Designing a nanobody against a Bacteroides transcriptional regulator

The starting design is a nanobody of 120 residues, modelled against a Bacteroides transcriptional regulator, or possibly one domain of it. All structures and outcomes here are computed, not measured. Residues are numbered sequentially along each chain, not by an antibody scheme.

Target: MDAIILQENIEGLLSLVRMLLPGGGSAGCVYLDDLSALQRSIHEKINDLYSQRGETPEQDATLCLAILQGYNVSMYANPEDEERKQAVLTRSLSLLDVLPPSLLKQQLSAVCHGMQELCEIN

Starting nanobody: QVQLVESGGGLVQAGGSLRLSCAASGSGFNFRMMGWYRQAPGKQREVVATSTVGGSENYADSVKGRFTISRDNDKNTVDLQMNNLKPEDTADYYCRALRLTEDGVIFYYWGQGTQVTVSS

Predicted structure:
Amino acid sequence: MDAIILQENIEGLLSLVRMLLPGGGSAGCVYLDDLSALQRSIHEKINDLYSQRGETPEQDATLCLAILQGYNVSMYANPEDEERKQAVLTRSLSLLDVLPPSLLKQQLSAVCHGMQELCEIN
Amino acid sequence: QVQLVESGGGLVQAGGSLRLSCAASGSGFNFRMMGWYRQAPGKQREVVATSTVGGSENYADSVKGRFTISRDNDKNTVDLQMNNLKPEDTADYYCRALRLTEDGVIFYYWGQGTQVTVSS
């Protein structure tokens, strides 16, 4: 996928995830009538992006962040998703070693640590 | 670490009532949204009701007028009062909570679930 198109798709996934936040444009945050459709769109977007790689460490980290955020908010659970989630988590930890200090690095680190804590719960 | 624990499930006859409770532990109350989801045998998990920190409440069409979500900020709990229960309400019920970190990261937490069975 072209790097410009990839960036647009990454931002699209993050935008879908943010639609689950209450108060962000309030009337459009959480619609129970549309929640299943929103969750399905997030899952489909993850499937489209999972095999992609960013051209730079920064783009690849943004891609990983978006995918992990999508999994964090997903209500679907299947064995393939768990394997993919763990693979992206492993890749994200490697990217943290090479990223310079930035908001992106802080966000990716927070997602990685938070997901490890959820696994420790059960 | 945040842990969600559901209680209040059980067996009830159609037309009956149950009250589900979910307690969040591990940290202070900072959830932007808490809600109840359910999964019937052989079906996808679905949203039942949500409550935001601002007090907004949303319900699935199938439960409007029968179910009431309530939140207790002092006890860090969210409850679901289920009235006029129907066999179609039989499912595992899951508490869910949404946290937004200072870094702008979203975490959803799940409880272990509580079984509700409505007999005809």

The nanobody's CDR3 loop lies against the target's helices, with its Ile106 on the target's Val17, Leu21 and Val73, and its Phe107 on the target's Val111 and Gly114. CDR1 and CDR2 reach the target's Pro22, while the framework meets the target's Leu32, Leu35, Met75 and Tyr76. Each candidate mutates the best design so far and is compared with it.

What happens with phenylalanine in place of both Arg32 and Leu98, and leucine in place of Ile106? Computed binding goes down. The original side chains touch the target around Leu21 and Pro22, but the candidate has no reliable placement, so its contacts cannot single out a cause.

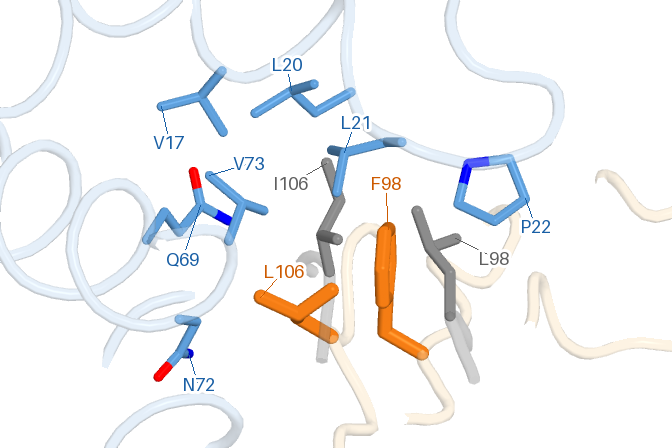
Leu106 and Phe98 near the target's Leu21 and Val73, with old side chains gray, new ones orange and target residues blue. In every panel, a dashed line is a polar contact in that particular model; the text counts only contacts that most of the models share.

How about tyrosine in place of Asn58 and Leu100, with tryptophan in place of Arg96? The predicted effect is negative, and the binding position is uncertain. Arg96 hydrogen-bonds to the target's backbone at Val73 and Ser74, which tryptophan may be unable to match, though either tyrosine could also contribute.

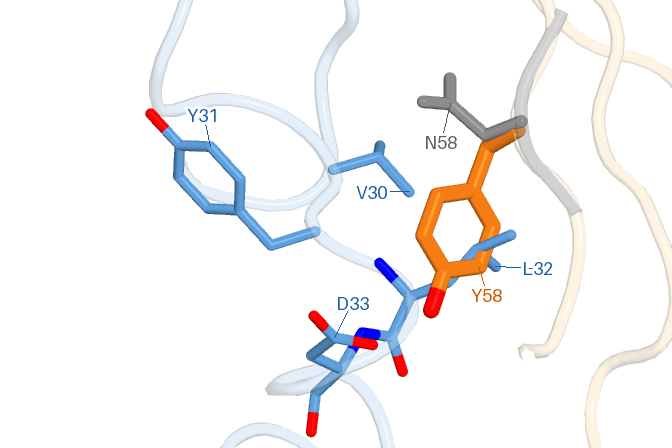
Tyrosine in place of Asn58, overlaid on the earlier pose near the target's Tyr31 and Leu32.

What comes of isoleucine in place of Asn58, lysine in place of Ile106 and tryptophan in place of Phe107? The modelled interface deteriorates, with no dependable pose. Lysine would bring a charge to the hydrophobic patch around Ile106, one possible cost among these mutations.

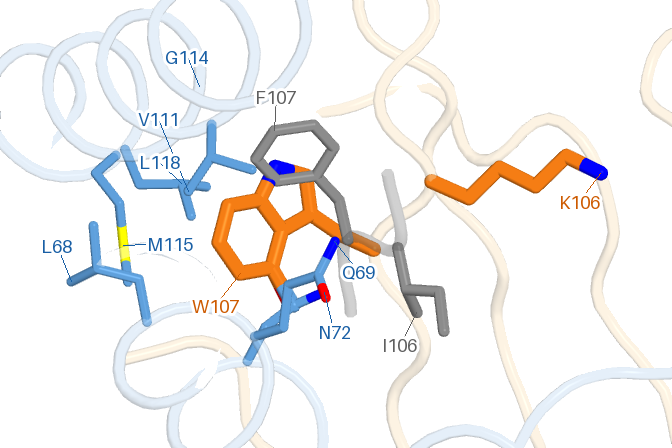
Lys106 and Trp107 near the target's Gln69, Asn72 and Val111.

What does phenylalanine in place of Arg32 do alone? It is predicted to weaken binding. Arginine rests against the target's Pro22, and aromatic rings often suit proline, but this candidate's placement is too doubtful to explain the loss.

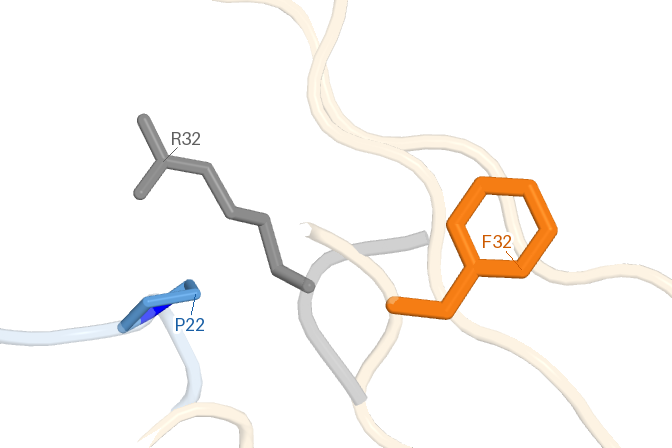
Phenylalanine in place of Arg32, beside the target's Pro22.

And phenylalanine in place of Val105, valine in place of Ile106 and tryptophan in place of Tyr108? Computed binding falls, and no clear pose emerges. These neighbors normally touch the target's Val111, Leu21 and Val73, and resizing them together may disturb the loop's fit.

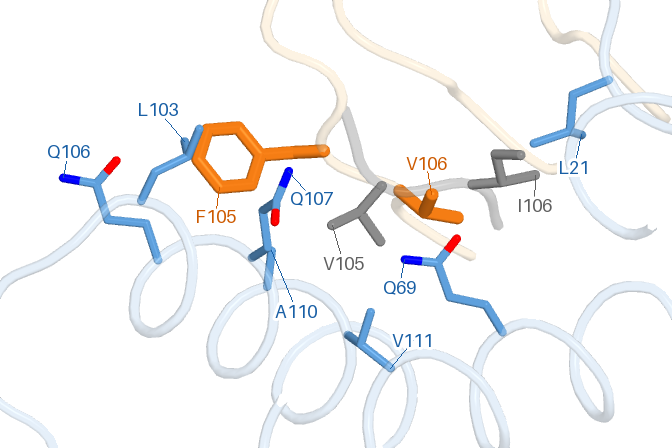
Val106 and Phe105 near the target's Leu21, Gln107 and Val111.

How does histidine in place of Phe107 fare? The predicted effect is negative. Phenylalanine covers the target's Val111 and Gly114, where glycine leaves room for a ring. A smaller, more polar ring may cover that surface less well, though its position is unresolved.

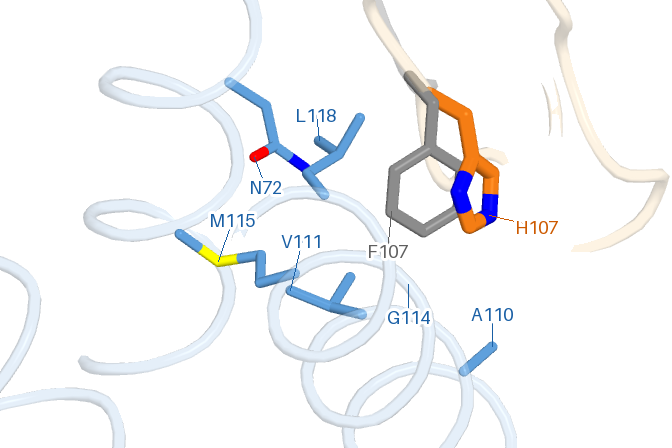
Histidine in place of Phe107, overlaid on the earlier pose near the target's Val111 and Gly114.

What about asparagine in place of Phe107? This too is predicted to weaken binding, again without a trustworthy pose. Both polar substitutes suggest that this part of the target prefers a broad hydrophobic side chain.

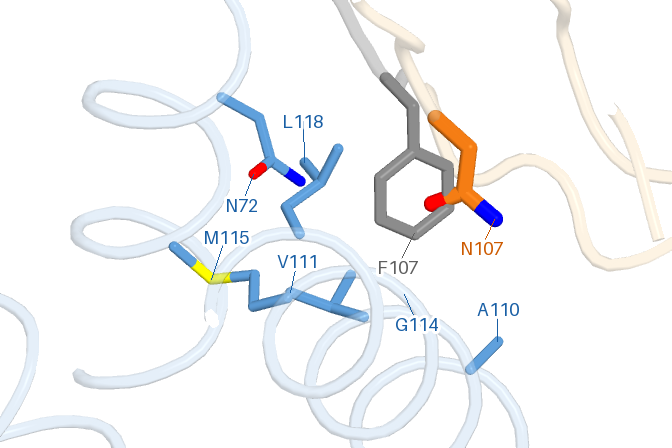
Asparagine in place of Phe107, near the target's Val111 and Gly114.

What follows from tryptophan in place of Arg32 and leucine in place of both Ile106 and Tyr108? The modelled interface deteriorates. Both CDR3 residues originally touch the target's Val73. Leucine keeps them hydrophobic but changes their shape, and the uncertain placement leaves the cause open.

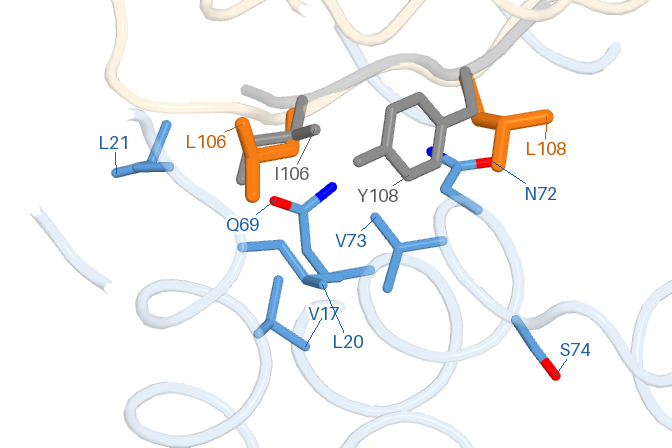
Leu106 and Leu108 near the target's Leu21, Asn72 and Val73.

Now, what of asparagine in place of Leu98, tyrosine in place of Leu100 and proline in place of Gly104? Computed binding goes down, with no settled pose. Leu100 loses its hydrocarbon side chain against the target's Leu21 in exchange for a larger ring, and proline restricts a backbone that glycine leaves flexible. Either could matter, as could the asparagine.

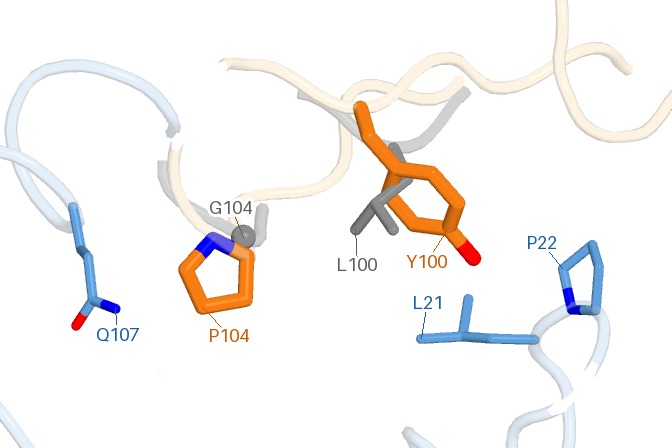
Tyr100 and Pro104 with the target's Leu21, Pro22 and Gln107.

Suppose alanine goes in place of Leu98, tyrosine in place of Phe107 and aspartate in place of Tyr109? The predicted effect is negative and the pose doubtful. Tyr109 lies against the target's Leu118, a poor partner for a charged group, although the aspartate is not tested separately.

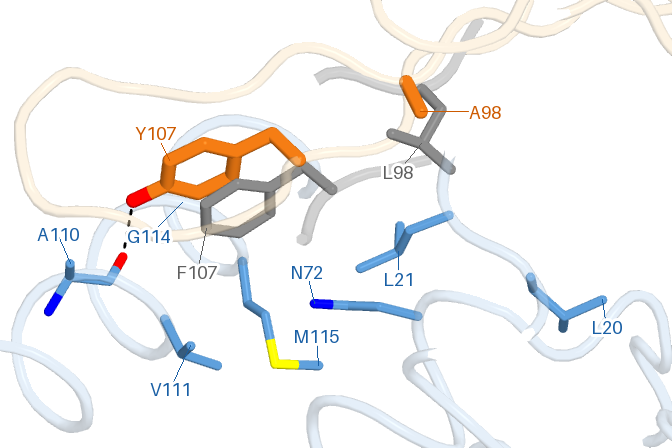
Tyr107 and Ala98 with the target's Leu20, Leu21, Val111 and Gly114.

What does phenylalanine in place of Met33 bring? Computed binding drops. Methionine only grazes the target's Leu20 and Pro22. A rigid ring may fit less easily there, but there is no reliable pose to confirm it.

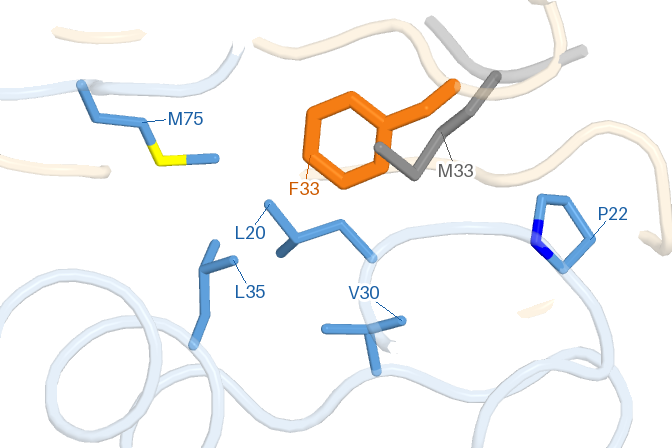
Phenylalanine in place of Met33, near the target's Leu20 and Pro22.

How about glycine in place of Val105, leucine in place of Phe107 and phenylalanine in place of Tyr109? The modelled interface deteriorates and placement is uncertain. All three side chains shrink, plausibly uncovering the target's Val111, Gly114 and Leu118.

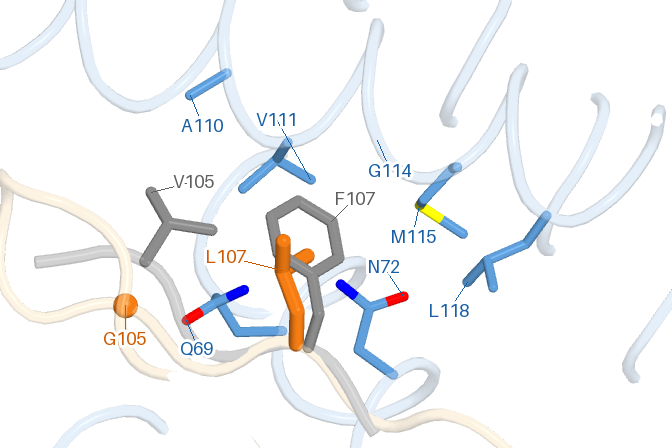
Leu107 and Gly105, overlaid on the earlier pose near the target's Val111 and Gly114.

What happens with alanine in place of Tyr108? It is predicted to strengthen binding greatly, and this becomes the best design so far. Tyrosine sits against the target's Val73, whereas alanine only brushes Val73 and Asn72. The nanobody's Arg32 now reaches the target's Leu21, and its Asp61 moves away from the target's similarly charged Asp33. Its Val47 loses the target's Leu32, and its Arg96 loses the bond to the target's Ser74. Removing the ring may let the whole nanobody settle differently.

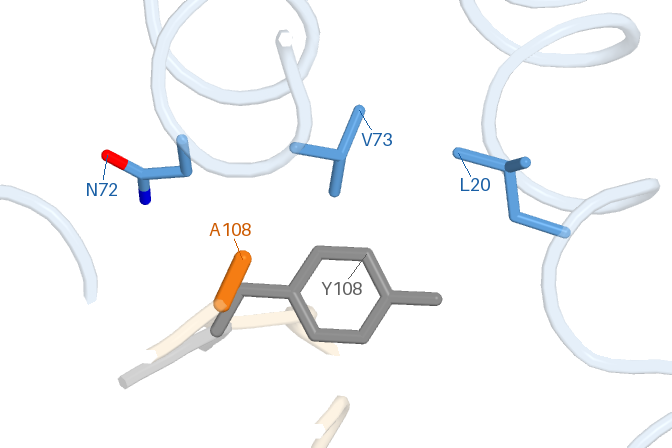
Alanine in place of Tyr108, near the target's Asn72 and Val73.

With Ala108 retained, what comes of lysine in place of Thr50, valine in place of Asn58 and asparagine in place of Leu98? Computed binding falls sharply, and the pose becomes unreliable. Thr50 meets the target's Leu35, and Leu98 now rests on the target's Leu20 and Leu21, so charged or polar replacements may be poorly matched.

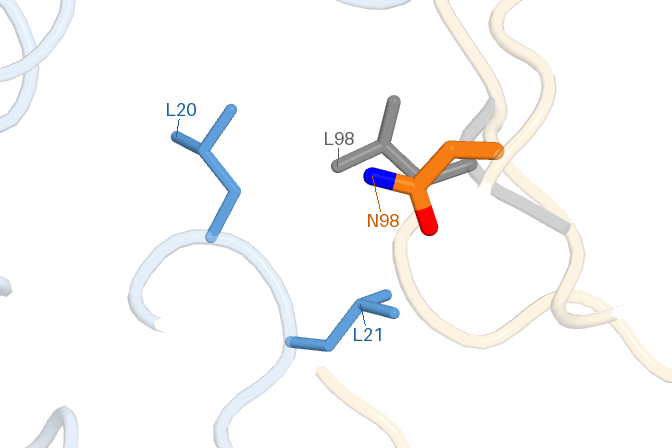
Asparagine in place of Leu98, overlaid on the earlier pose near the target's Leu20 and Leu21.

And glycine in place of Arg32, aspartate in place of Leu98 and glutamate in place of Ala108? The predicted effect is strongly negative, with no credible placement. Glycine removes a side chain that touches the target's Leu21 and hydrogen-bonds to the target's Gly23 backbone. The acids may add the cost of burying charge beside hydrophobic residues.

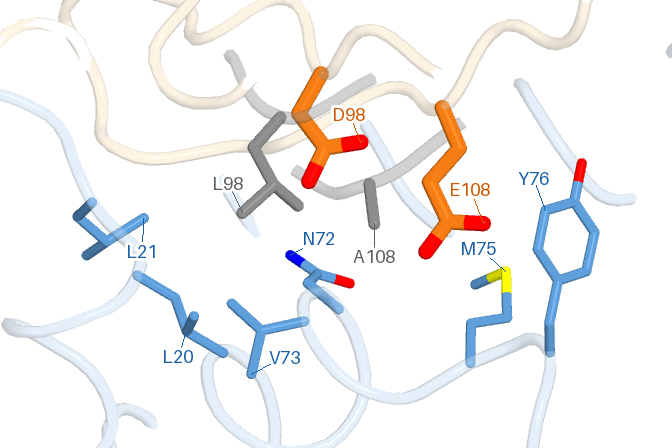
Glu108 and Asp98 near the target's Leu20, Leu21 and Val73.

How does glutamine in place of Ile106 do? Computed binding goes down. Glutamine still touches the target's Leu21 and Val73, but trades nonpolar contact with the target's Val17 for a hydrogen bond to its backbone. The nanobody's backbone also gains a bond to the target's Asn72. These bonds apparently do not repay placing an amide in a hydrophobic patch.

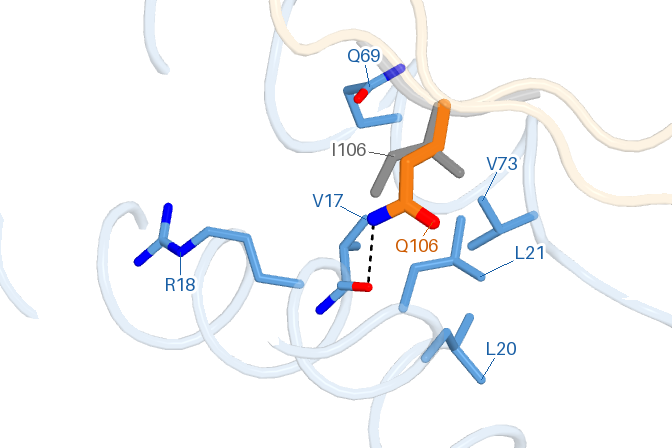
Glutamine in place of Ile106, among the target's Val17, Leu21 and Val73.

What about phenylalanine in place of both Arg32 and Leu98, with proline in place of Gly55? The modelled interface improves, and all three mutations join Ala108 in the best design so far. Phe32 gives up the bond to the target's Gly23 but spreads over the target's Leu20, Leu21 and Pro22. Phe98 bridges the target's Leu20 and Val73, while Pro55 makes no lasting contact. The Val47 and Arg96 contacts lost earlier return, as does the nearby like charge at Asp61.

No mutation can take the credit alone. Phe32 lowers computed binding in the starting design, both by itself and with Phe98 and Leu106, so its value seems to depend on context, perhaps the room left by Ala108.

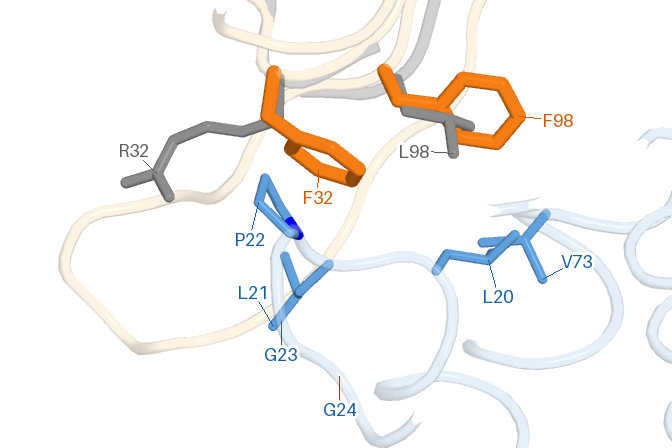
Phe32 and Phe98 near the target's Leu20, Leu21, Pro22 and Val73.

What results from aspartate in place of Thr50, tyrosine in place of Gly104 and tryptophan in place of Tyr109? The combination is predicted to weaken binding greatly. Asp50 presses against the target's Leu35, which threonine only skims, so buried charge is a plausible cost. Tyr104 stays peripheral and Trp109 keeps contact with the target's Leu118. The nanobody's Val47 loses the target's Leu32. A new hydrogen bond from its Tyr37 to the target's Gln39, and the separation of its Asp61 from the target's Asp33, evidently do not compensate.

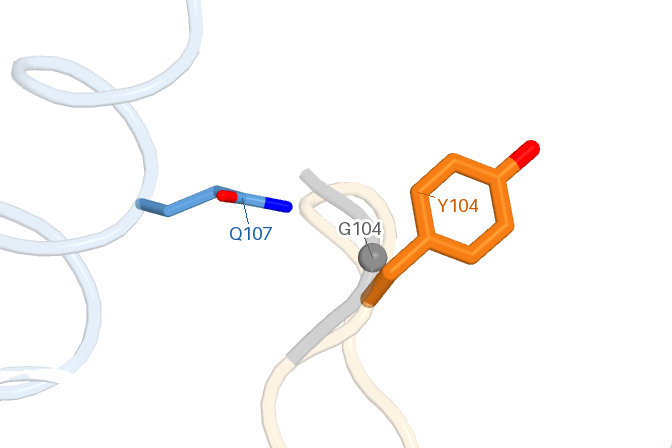
Tyrosine in place of Gly104, near the target's Gln107.

The best design overall carries Phe32, Pro55, Phe98 and Ala108. Its interface is modelled with confidence, and its predicted binding is far stronger than the starting design's.

Final nanobody: QVQLVESGGGLVQAGGSLRLSCAASGSGFNFFMMGWYRQAPGKQREVVATSTVGPSENYADSVKGRFTISRDNDKNTVDLQMNNLKPEDTADYYCRAFRLTEDGVIFAYWGQGTQVTVSS

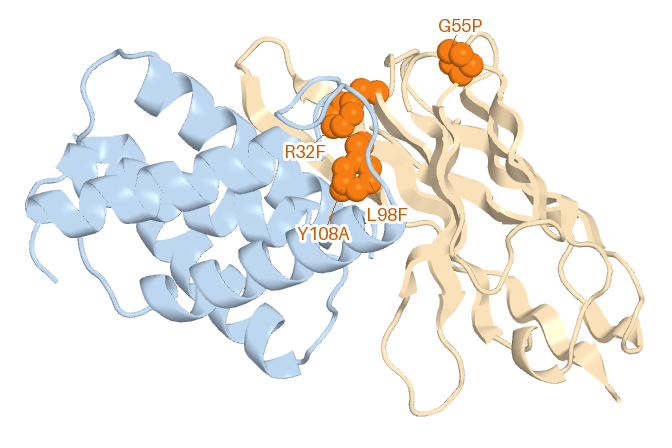
The final complex, with the target pale blue, the nanobody pale orange and side chains that differ from the start as orange spheres.

The predictions favor hydrophobic cover for the target's Val17, Leu20, Leu21, Pro22 and Val73. The nanobody supplies it through Ile106 and Leu100 and, alongside a small Ala108 and Pro55, through Phe32 and Phe98. They also favor keeping the nanobody's Phe107 over the target's Val111 and Gly114. Supporting contacts, not tested individually, come from the nanobody's Val105 on the target's Val111, its Tyr109 on the target's Leu118, and its Arg96 bonding to the target's backbone from Asn72 to Ser74.

The predictions disfavor polar side chains at nanobody positions 106 and 107, phenylalanine at 33 in the starting design, and tyrosine at 108. Less certainly, since the evidence comes from combined mutations, they disfavor charge at 50 and polar or charged groups at 98.